# Mutations in an antibody Fv modelled against Arabidopsis PAP11

The surface covered by the binder spanned helices, strands and connecting loops of probable plastid-lipid-associated protein 11 (PAP11), a chloroplast protein of Arabidopsis thaliana. All structures and effects on binding were computed rather than measured, and are at best plausible estimates.

Target sequence: CSIFANPAQRAKRKLLELISEEDRGLRTQKDPKKRDEIVNAIESMTVIGRSSITTDDSLSATWRLLWTTEKEQLFIIEKAGLFGTTAGDVLQVIDVNKRILNNVITFPPDGVFFVRSDIDIASPQRVNFRFNSAVLRGKNWELPLPPFGKGWFENVYMDGEIRVAKDIRGDYLIVDRAPYNWTESFV

Starting Fv: VH: QVQLQESGPGLVKPSQTLSLTCTVSGYTFTSYYIHWVRQAPGQGLEWMGSINPSGGSTSYNQKFKDRLTISKDTSKNQVVLTMTNMDPVDTATYYCARDSGYWLFYYGMDVWGHGTLVTVSS VL: DIVMTQTPLSLPVTPGEPASISCRASQSVSSYLAWYQQKPGQAPRLLIYDASNRATGIPPRFSGSGYGTDFTLTINNIESEDAAYYFCQQYDNWPYTFGEGTKVEIK

Backbone model:
Amino acid sequence: CSIFANPAQRAKRKLLELISEEDRGLRTQKDPKKRDEIVNAIESMTVIGRSSITTDDSLSATWRLLWTTEKEQLFIIEKAGLFGTTAGDVLQVIDVNKRILNNVITFPPDGVFFVRSDIDIASPQRVNFRFNSAVLRGKNWELPLPPFGKGWFENVYMDGEIRVAKDIRGDYLIVDRAPYNWTESFV
Amino acid sequence: QVQLQESGPGLVKPSQTLSLTCTVSGYTFTSYYIHWVRQAPGQGLEWMGSINPSGGSTSYNQKFKDRLTISKDTSKNQVVLTMTNMDPVDTATYYCARDSGYWLFYYGMDVWGHGTLVTVSS
Amino acid sequence: DIVMTQTPLSLPVTPGEPASISCRASQSVSSYLAWYQQKPGQAPRLLIYDASNRATGIPPRFSGSGYGTDFTLTINNIESEDAAYYFCQQYDNWPYTFGEGTKVEIK
Repeated sequence: CSIFANPAQRAKRKLLELISEEDRGLRTQKDPKKRDEIVNAIESMTVIGRSSITTDDSLSATWRLLWTTEKEQLFIIEKAGLFGTTAGDVLQVIDVNKRILNNVITFPPDGVFFVRSDIDIASPQRVNFRFNSAVLRGKNWELPLPPFGKGWFENVYMDGEIRVAKDIRGDYLIVDRAPYNWTESFV
Repeated sequence: QVQLQESGPGLVKPSQTLSLTCTVSGYTFTSYYIHWVRQAPGQGLEWMGSINPSGGSTSYNQKFKDRLTISKDTSKNQVVLTMTNMDPVDTATYYCARDSGYWLFYYGMDVWGHGTLVTVSS
Repeated sequence: DIVMTQTPLSLPVTPGEPASISCRASQSVSSYLAWYQQKPGQAPRLLIYDASNRATGIPPRFSGSGYGTDFTLTINNIESEDAAYYFCQQYDNWPYTFGEGTKVEIK
């Protein structure tokens, strides 16, 4: 990094350093001081991202979890060991043109938990979603689970590498663009 | 059975700090967000803020942010509201309420405490 | 802040007949709207979430409708125990805000 890196790049680097050893948020759950530092860094990213359009075609990607405060995802990640496995990549797979969003928790080598949702673009930074179905899948079996509910999230910052979002409950999500594409049939 | 119970002083003098406790039972404390809502006598409801007891993250109505703190004590199944510099206009019944949310969405506040009246006067 | 305006503020009703309460938001809240019932001396009770979905244990005589800025709570076949205050609440944007309330009275 050059000594002339702009304020946006410095703010982004600080955020990424703050979250880098937080075990996707599991450690942060027990450390309010660290959480406050990360939230302050997110507010800086929000200011930088103000007025940008974060819901165009570039939102379509396989997004990989770096950090979250969302308790349901963190519970599943934390408790995977009770089921004889560990959580792999945690993904948010978005296709704006097809109006879909899939939340995916992988459990290598063959397990997956995923939630299928419909989405619609509500504003330049806000996405509405509606859960359609949920599935827990192993090597030779699949267990459908009842879906229900809807909400929204706002992408307060997005660039070619990362996305920072805040949702209807006030939870945060930081993701990067995975170097692969995930599809339902892939697993 | 799921229960929320507010406790704290019924009378506070102007400029003093209010501390109210919401004690929950009948469910896993860390599974549901807790909200604080107040209601001045003869008036409507006002949302003050919320806490995710799993990690302690909070959201505040900006009206109160400079003097309101919501915190938790997991070992006691308690959420604590602290509000500094009380004024007679803060006289109200204070409720804690459980958020029935699931998987990133809000389904309203499905269980409420009984409420505790706090009067602010000299 | 999103202002929620309820009409009427007072609604006398006859048991066995329908009643309707209107809630208008100062800007679109999509379907992010809840309805609560509050009897004197009691805490609010959740009736409806997501504009039209009944909460667990709520009788089918309560229904909600609307989208955007205009919402309606309908109580079919009013019973005497339905006398209470009714509040709408938006959760589209922070802070969450409530309507002023509608007092439903048996006449």

Numbering ran sequentially along each chain rather than by an antibody scheme. Binder residues are labelled heavy or light, and all others belong to the target. Each candidate was made from the best design so far, the incumbent, and compared with it.

## 1. Heavy G55->S

Serine replaced a CDR-H2 glycine whose contacts were unknown, since the starting Fv could not be placed reliably on PAP11. The predicted outcome was no change in affinity. The candidate was equally poor, its placement remained uncertain, and the mutation was dropped.

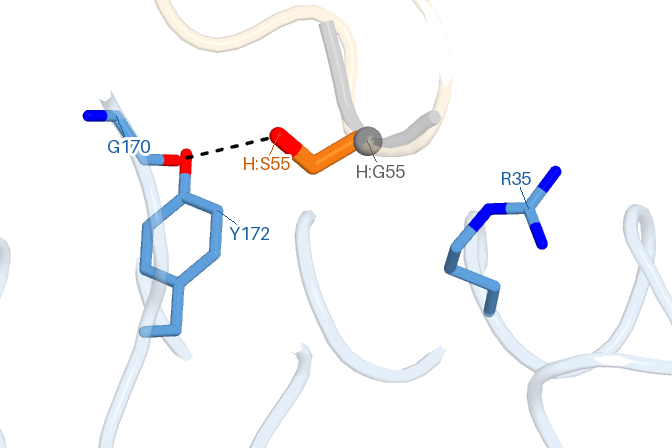
Heavy G55->S near target R35, G170 and Y172, with the old binder laid onto the new pose (old residue gray, new orange, target blue). Throughout, dashed lines are the polar contacts of just the one model drawn; the discussion ignores those that don't recur across predictions.

## 2. Heavy S57->Y

Tyrosine replaced a CDR-H2 serine, also without assignable contacts. The computed outcome was a large gain in binding, and the candidate became the incumbent. The Fv now adopted a defined pose, with heavy Y57 against R35, V39, W67 and T69. The ring probably anchored the loop by covering a partly nonpolar patch beyond the reach of serine.

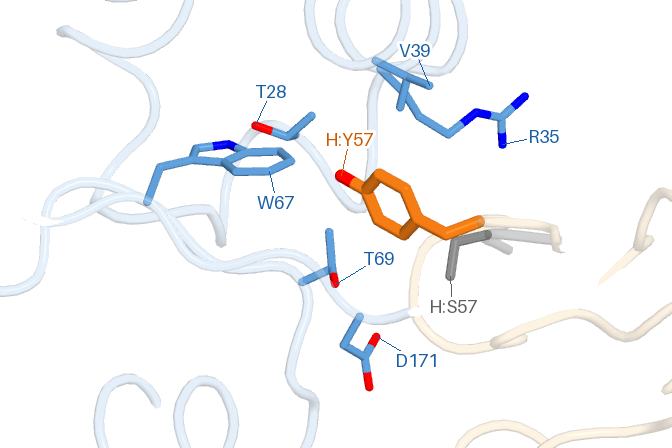
Heavy S57->Y with target R35, V39, W67 and T69.

## 3. Heavy W103->Y

This CDR-H3 tryptophan lay against E70, E72, Q73, I76, F113 and F148, with backbone hydrogen bonds to E72 and R169. With tyrosine there, binding was predicted probably to decrease, and the incumbent stayed. The backbone bonds survived and the ring reached F131, but it lost I76, F113 and F148, suggesting that a single ring filled this hydrophobic site less fully.

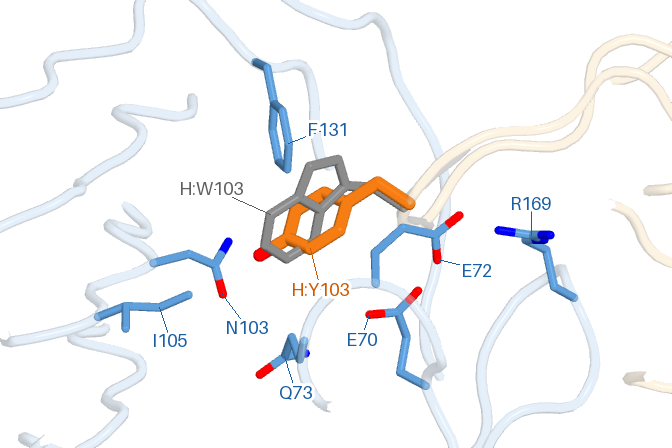
Heavy W103->Y with target E70, E72, Q73, F131 and R169.

## 4. Heavy Y102->H and heavy W103->Y

The same tryptophan mutation was paired with histidine at heavy Y102, which had rested on E72 and F148. The candidate was modelled to engage PAP11 less tightly than the incumbent. Heavy H102 kept only F148, and heavy Y103 again missed I76 and F113. Reduced aromatic surface was a plausible cause, although the histidine's share was uncertain.

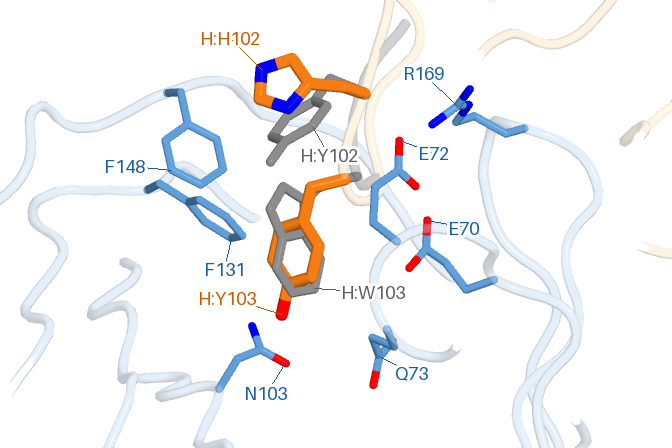
Heavy Y102->H and W103->Y with target E72, Q73, F131 and F148.

## 5. Heavy Y102->D and light S30->D

Aspartates replaced heavy Y102, which touched E72 and F148, and light S30 in CDR-L1, which had no consistent partner. Together they left the predicted hold far looser than the incumbent's. No reliable pose remained. A carboxylate near E72 may have been repelled, but neither mutation was isolated.

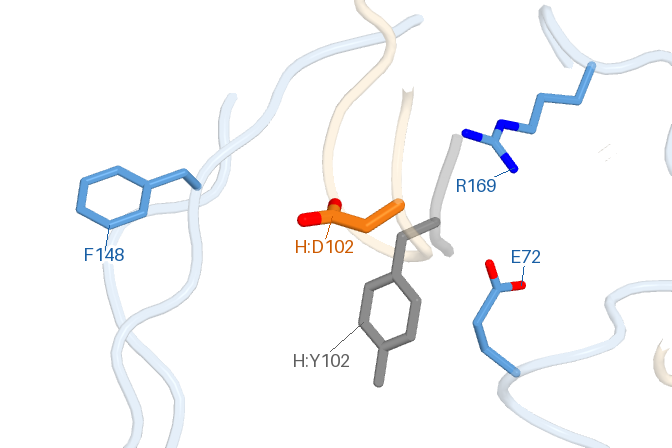
Heavy Y102->D with target E72, F148 and R169.

## 6. Heavy S31->D, heavy Y33->E and heavy W103->S

In CDR-H1, heavy S31 had made a backbone hydrogen bond to K71, while heavy Y33 contacted K71 and R169 and hydrogen-bonded to D171. Heavy W103 had occupied the site lined by I76 and F113. The triple mutant was predicted to underperform the incumbent by a wide margin. It could not be placed with confidence, possibly because two aromatic anchors were removed and an acid was introduced beside D171.

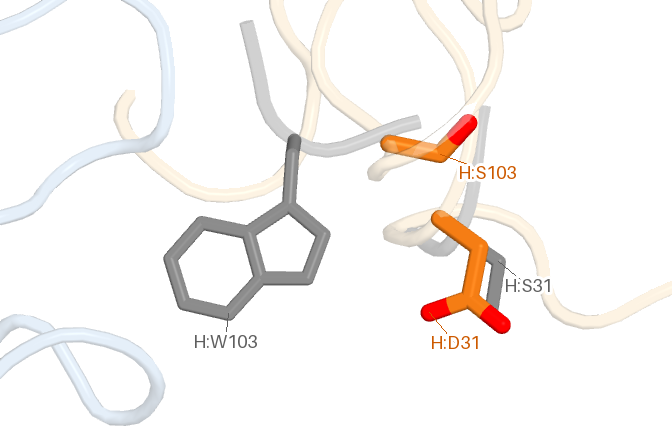
Heavy W103->S and S31->D, with the old binder laid onto the new pose and no target residue near enough to draw.

## 7. Heavy S59->N, light S30->D and light D92->N

Heavy S59 in CDR-H2 had grazed G170, and light S30 had lacked a partner. Light D92 in CDR-L3 had formed a salt bridge with R126 and backbone hydrogen bonds to R126 and W152. The predicted outcome was a gain of affinity, and all three mutations were carried forward.

Heavy N59 hydrogen-bonded to K166 and light D30 to N128, while light N92 exchanged the salt bridge for a hydrogen bond to R126. Heavy Y106 and light W94 also gained contact with I168. The wider polar network probably helped, though no single mutation could be credited.

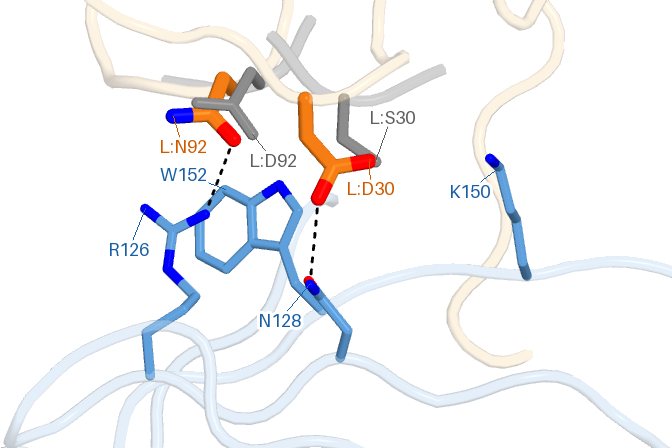
Light D92->N and S30->D with target R126, N128, K150 and W152.

## 8. Heavy Y32->H and light Y32->W

Heavy Y32 had only brushed K71. Light Y32 had lain over G151, W152 and I168, hydrogen-bonding to N128 and the G151 backbone. The computed outcome was no real change in binding, and the incumbent stayed. Light W32 gave up those bonds but extended onto K150, while heavy N59 lost its bond to K166. Added packing may have balanced the polar losses.

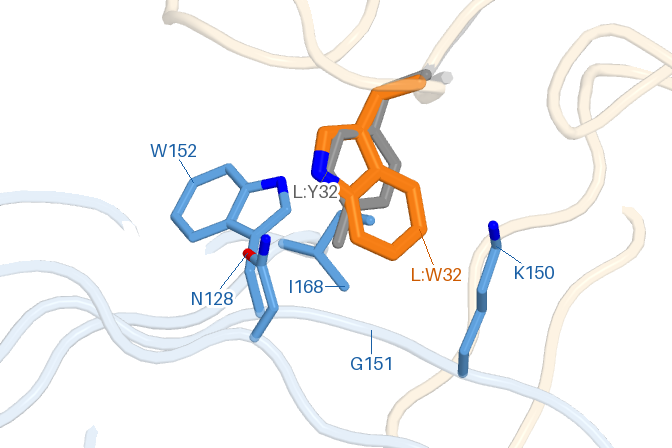
Light Y32->W with target N128, K150, G151, W152 and I168.

## 9. Heavy S31->D and light Y32->W

Replacement of the tyrosine over G151, W152 and I168 was combined with aspartate at heavy S31, beside K71. Binding was expected to stay level with the incumbent, and neither mutation was kept. Light W32 again traded hydrogen bonds for packing. Heavy D31 retained the backbone bond to K71 without forming a salt bridge, so its charge apparently found no use.

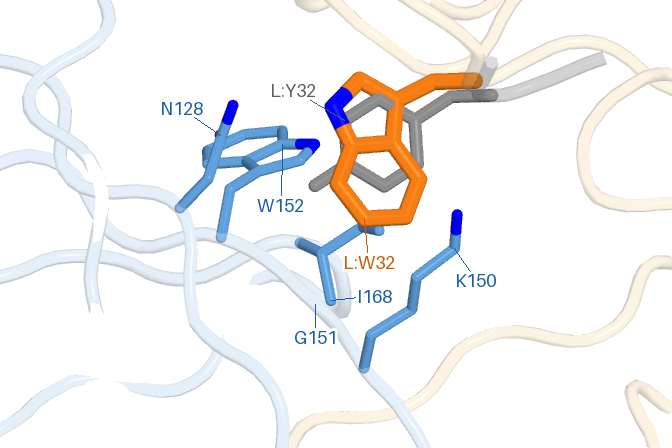
Light Y32->W beside target N128, K150, G151, W152 and I168.

## 10. Heavy N59->S, heavy Y102->D and light S31->D

Heavy N59 had hydrogen-bonded to K166 and light S31 to K150, while heavy Y102 rested on E72 and F148. The candidate was modelled to engage PAP11 slightly less tightly than the incumbent. Both new heavy-chain residues made only glancing contacts, but light D31 formed a salt bridge with K150 that may have partly compensated. The pose survived here with both aspartates of candidate 5, so their cost seemed to depend on the surrounding sequence.

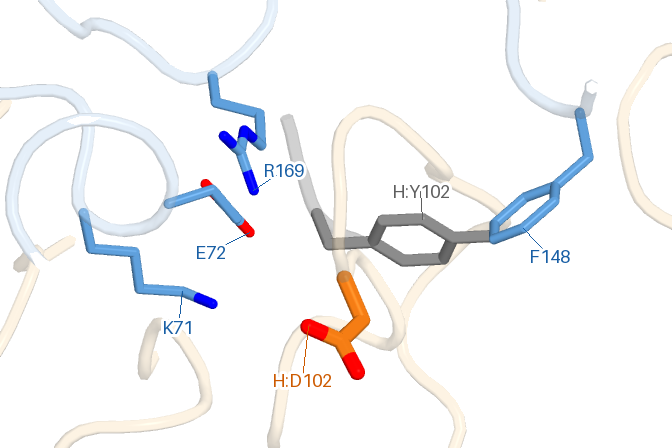
Heavy Y102->D with target K71, E72, F148 and R169.

## 11. Light D50->Y

Tyrosine replaced the CDR-L2 aspartate that lay against K150. The mutation left the predicted hold far looser than the incumbent's. Without a dependable pose, no contacts could explain the loss. Crowding by the ring or removal of negative charge beside the lysine were both plausible.

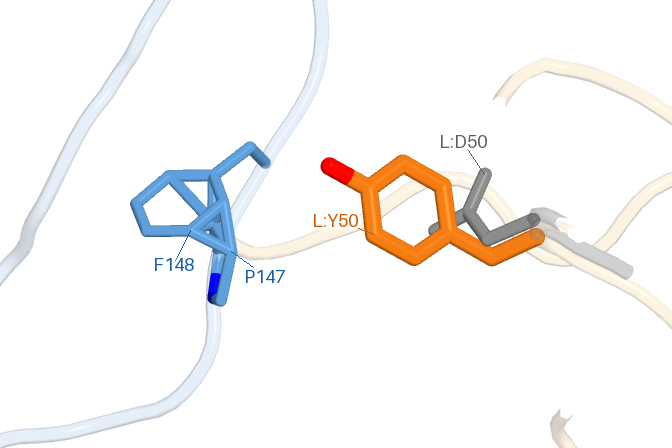
Light D50->Y near target P147 and F148, with the old binder laid onto the new pose.

## 12. Heavy S31->D, heavy Y32->H and light Y32->W

Both heavy-chain residues had bordered K71, and light Y32 had covered G151, W152 and I168. The candidate was predicted to perform like the incumbent, which was retained. The K71 contacts were unchanged, and light W32 packed more broadly without tyrosine's hydrogen bonds. CDR-H3 gained some contacts and lost others, and these effects perhaps cancelled.

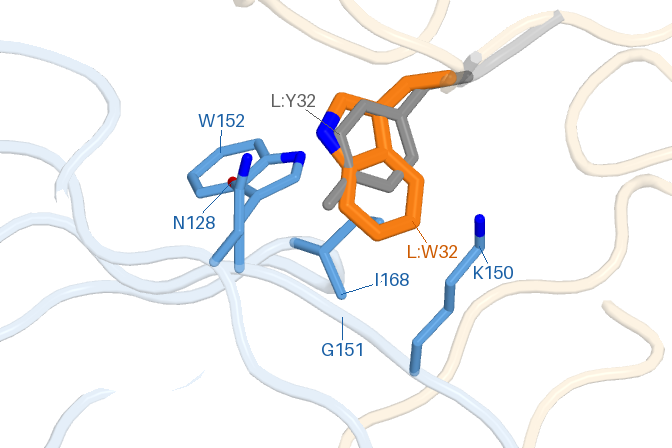
Light Y32->W among target N128, K150, G151, W152 and I168.

## 13. Light Y32->W

The tyrosine bonded to N128 and G151 was now replaced alone. The predicted outcome was a slight gain of affinity, and the candidate became the incumbent. The indole covered K150, G151, W152 and I168, and its larger surface probably just outweighed the lost bonds. The contacts did not clearly explain why this gain was absent alongside the CDR-H1 mutations.

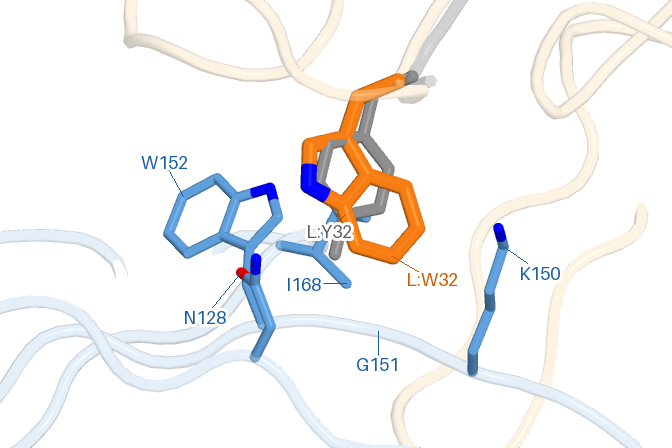
Light Y32->W with target N128, K150, G151, W152 and I168.

## 14. Heavy W103->H and light W32->S

In the incumbent, heavy W103 touched E72, I76, F113 and F131, and light W32 covered K150 through W152 and I168. The computed outcome was a large loss of binding. Heavy H103 hydrogen-bonded to E70 but left I76, F113 and F131, while light S32 made no lasting contact. Lost nonpolar burial was the likely cause, though it could not be divided between the two sites.

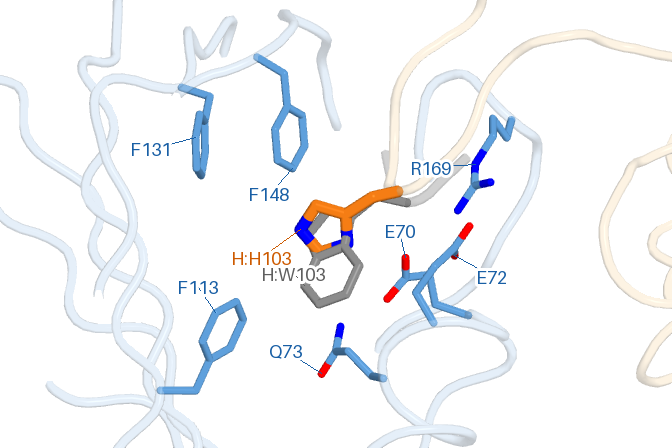
Heavy W103->H with target E70, E72, F113, F131 and F148.

## Final design and interface preferences

Candidate 13 was the best overall, carrying heavy S57->Y and S59->N with light S30->D, Y32->W and D92->N. It had a confidently modelled interface and was predicted to bind far better than the starting Fv.

Final Fv: VH: QVQLQESGPGLVKPSQTLSLTCTVSGYTFTSYYIHWVRQAPGQGLEWMGSINPSGGYTNYNQKFKDRLTISKDTSKNQVVLTMTNMDPVDTATYYCARDSGYWLFYYGMDVWGHGTLVTVSS VL: DIVMTQTPLSLPVTPGEPASISCRASQSVDSWLAWYQQKPGQAPRLLIYDASNRATGIPPRFSGSGYGTDFTLTINNIESEDAAYYFCQQYNNWPYTFGEGTKVEIK

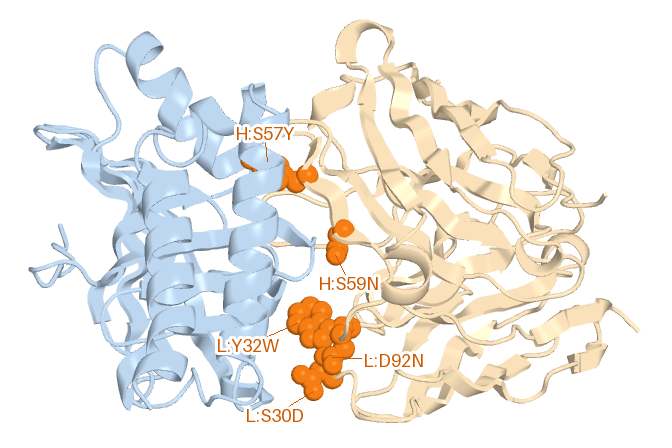
The final complex, with the target pale blue, the binder pale orange and side chains differing from the start as orange spheres.

The predictions favored large aromatics at three sites: tyrosine at heavy 57 against R35, V39 and W67, tryptophan at heavy 103 against I76 and F113, and, more modestly, tryptophan at light 32 over K150 through W152. Heavy L104 and F105, never varied, added hydrophobic contact around F129, and heavy Y33 bridged K71, R169 and D171. Around these, heavy N59, light D30 and light N92 were favored as a group, supplying hydrogen bonds to K166, N128 and R126.

The predictions disfavored tyrosine in place of light D50 and candidates that shrank heavy W103. Replacements of heavy Y33 or Y102 also fared worse, although they were tried only in combination.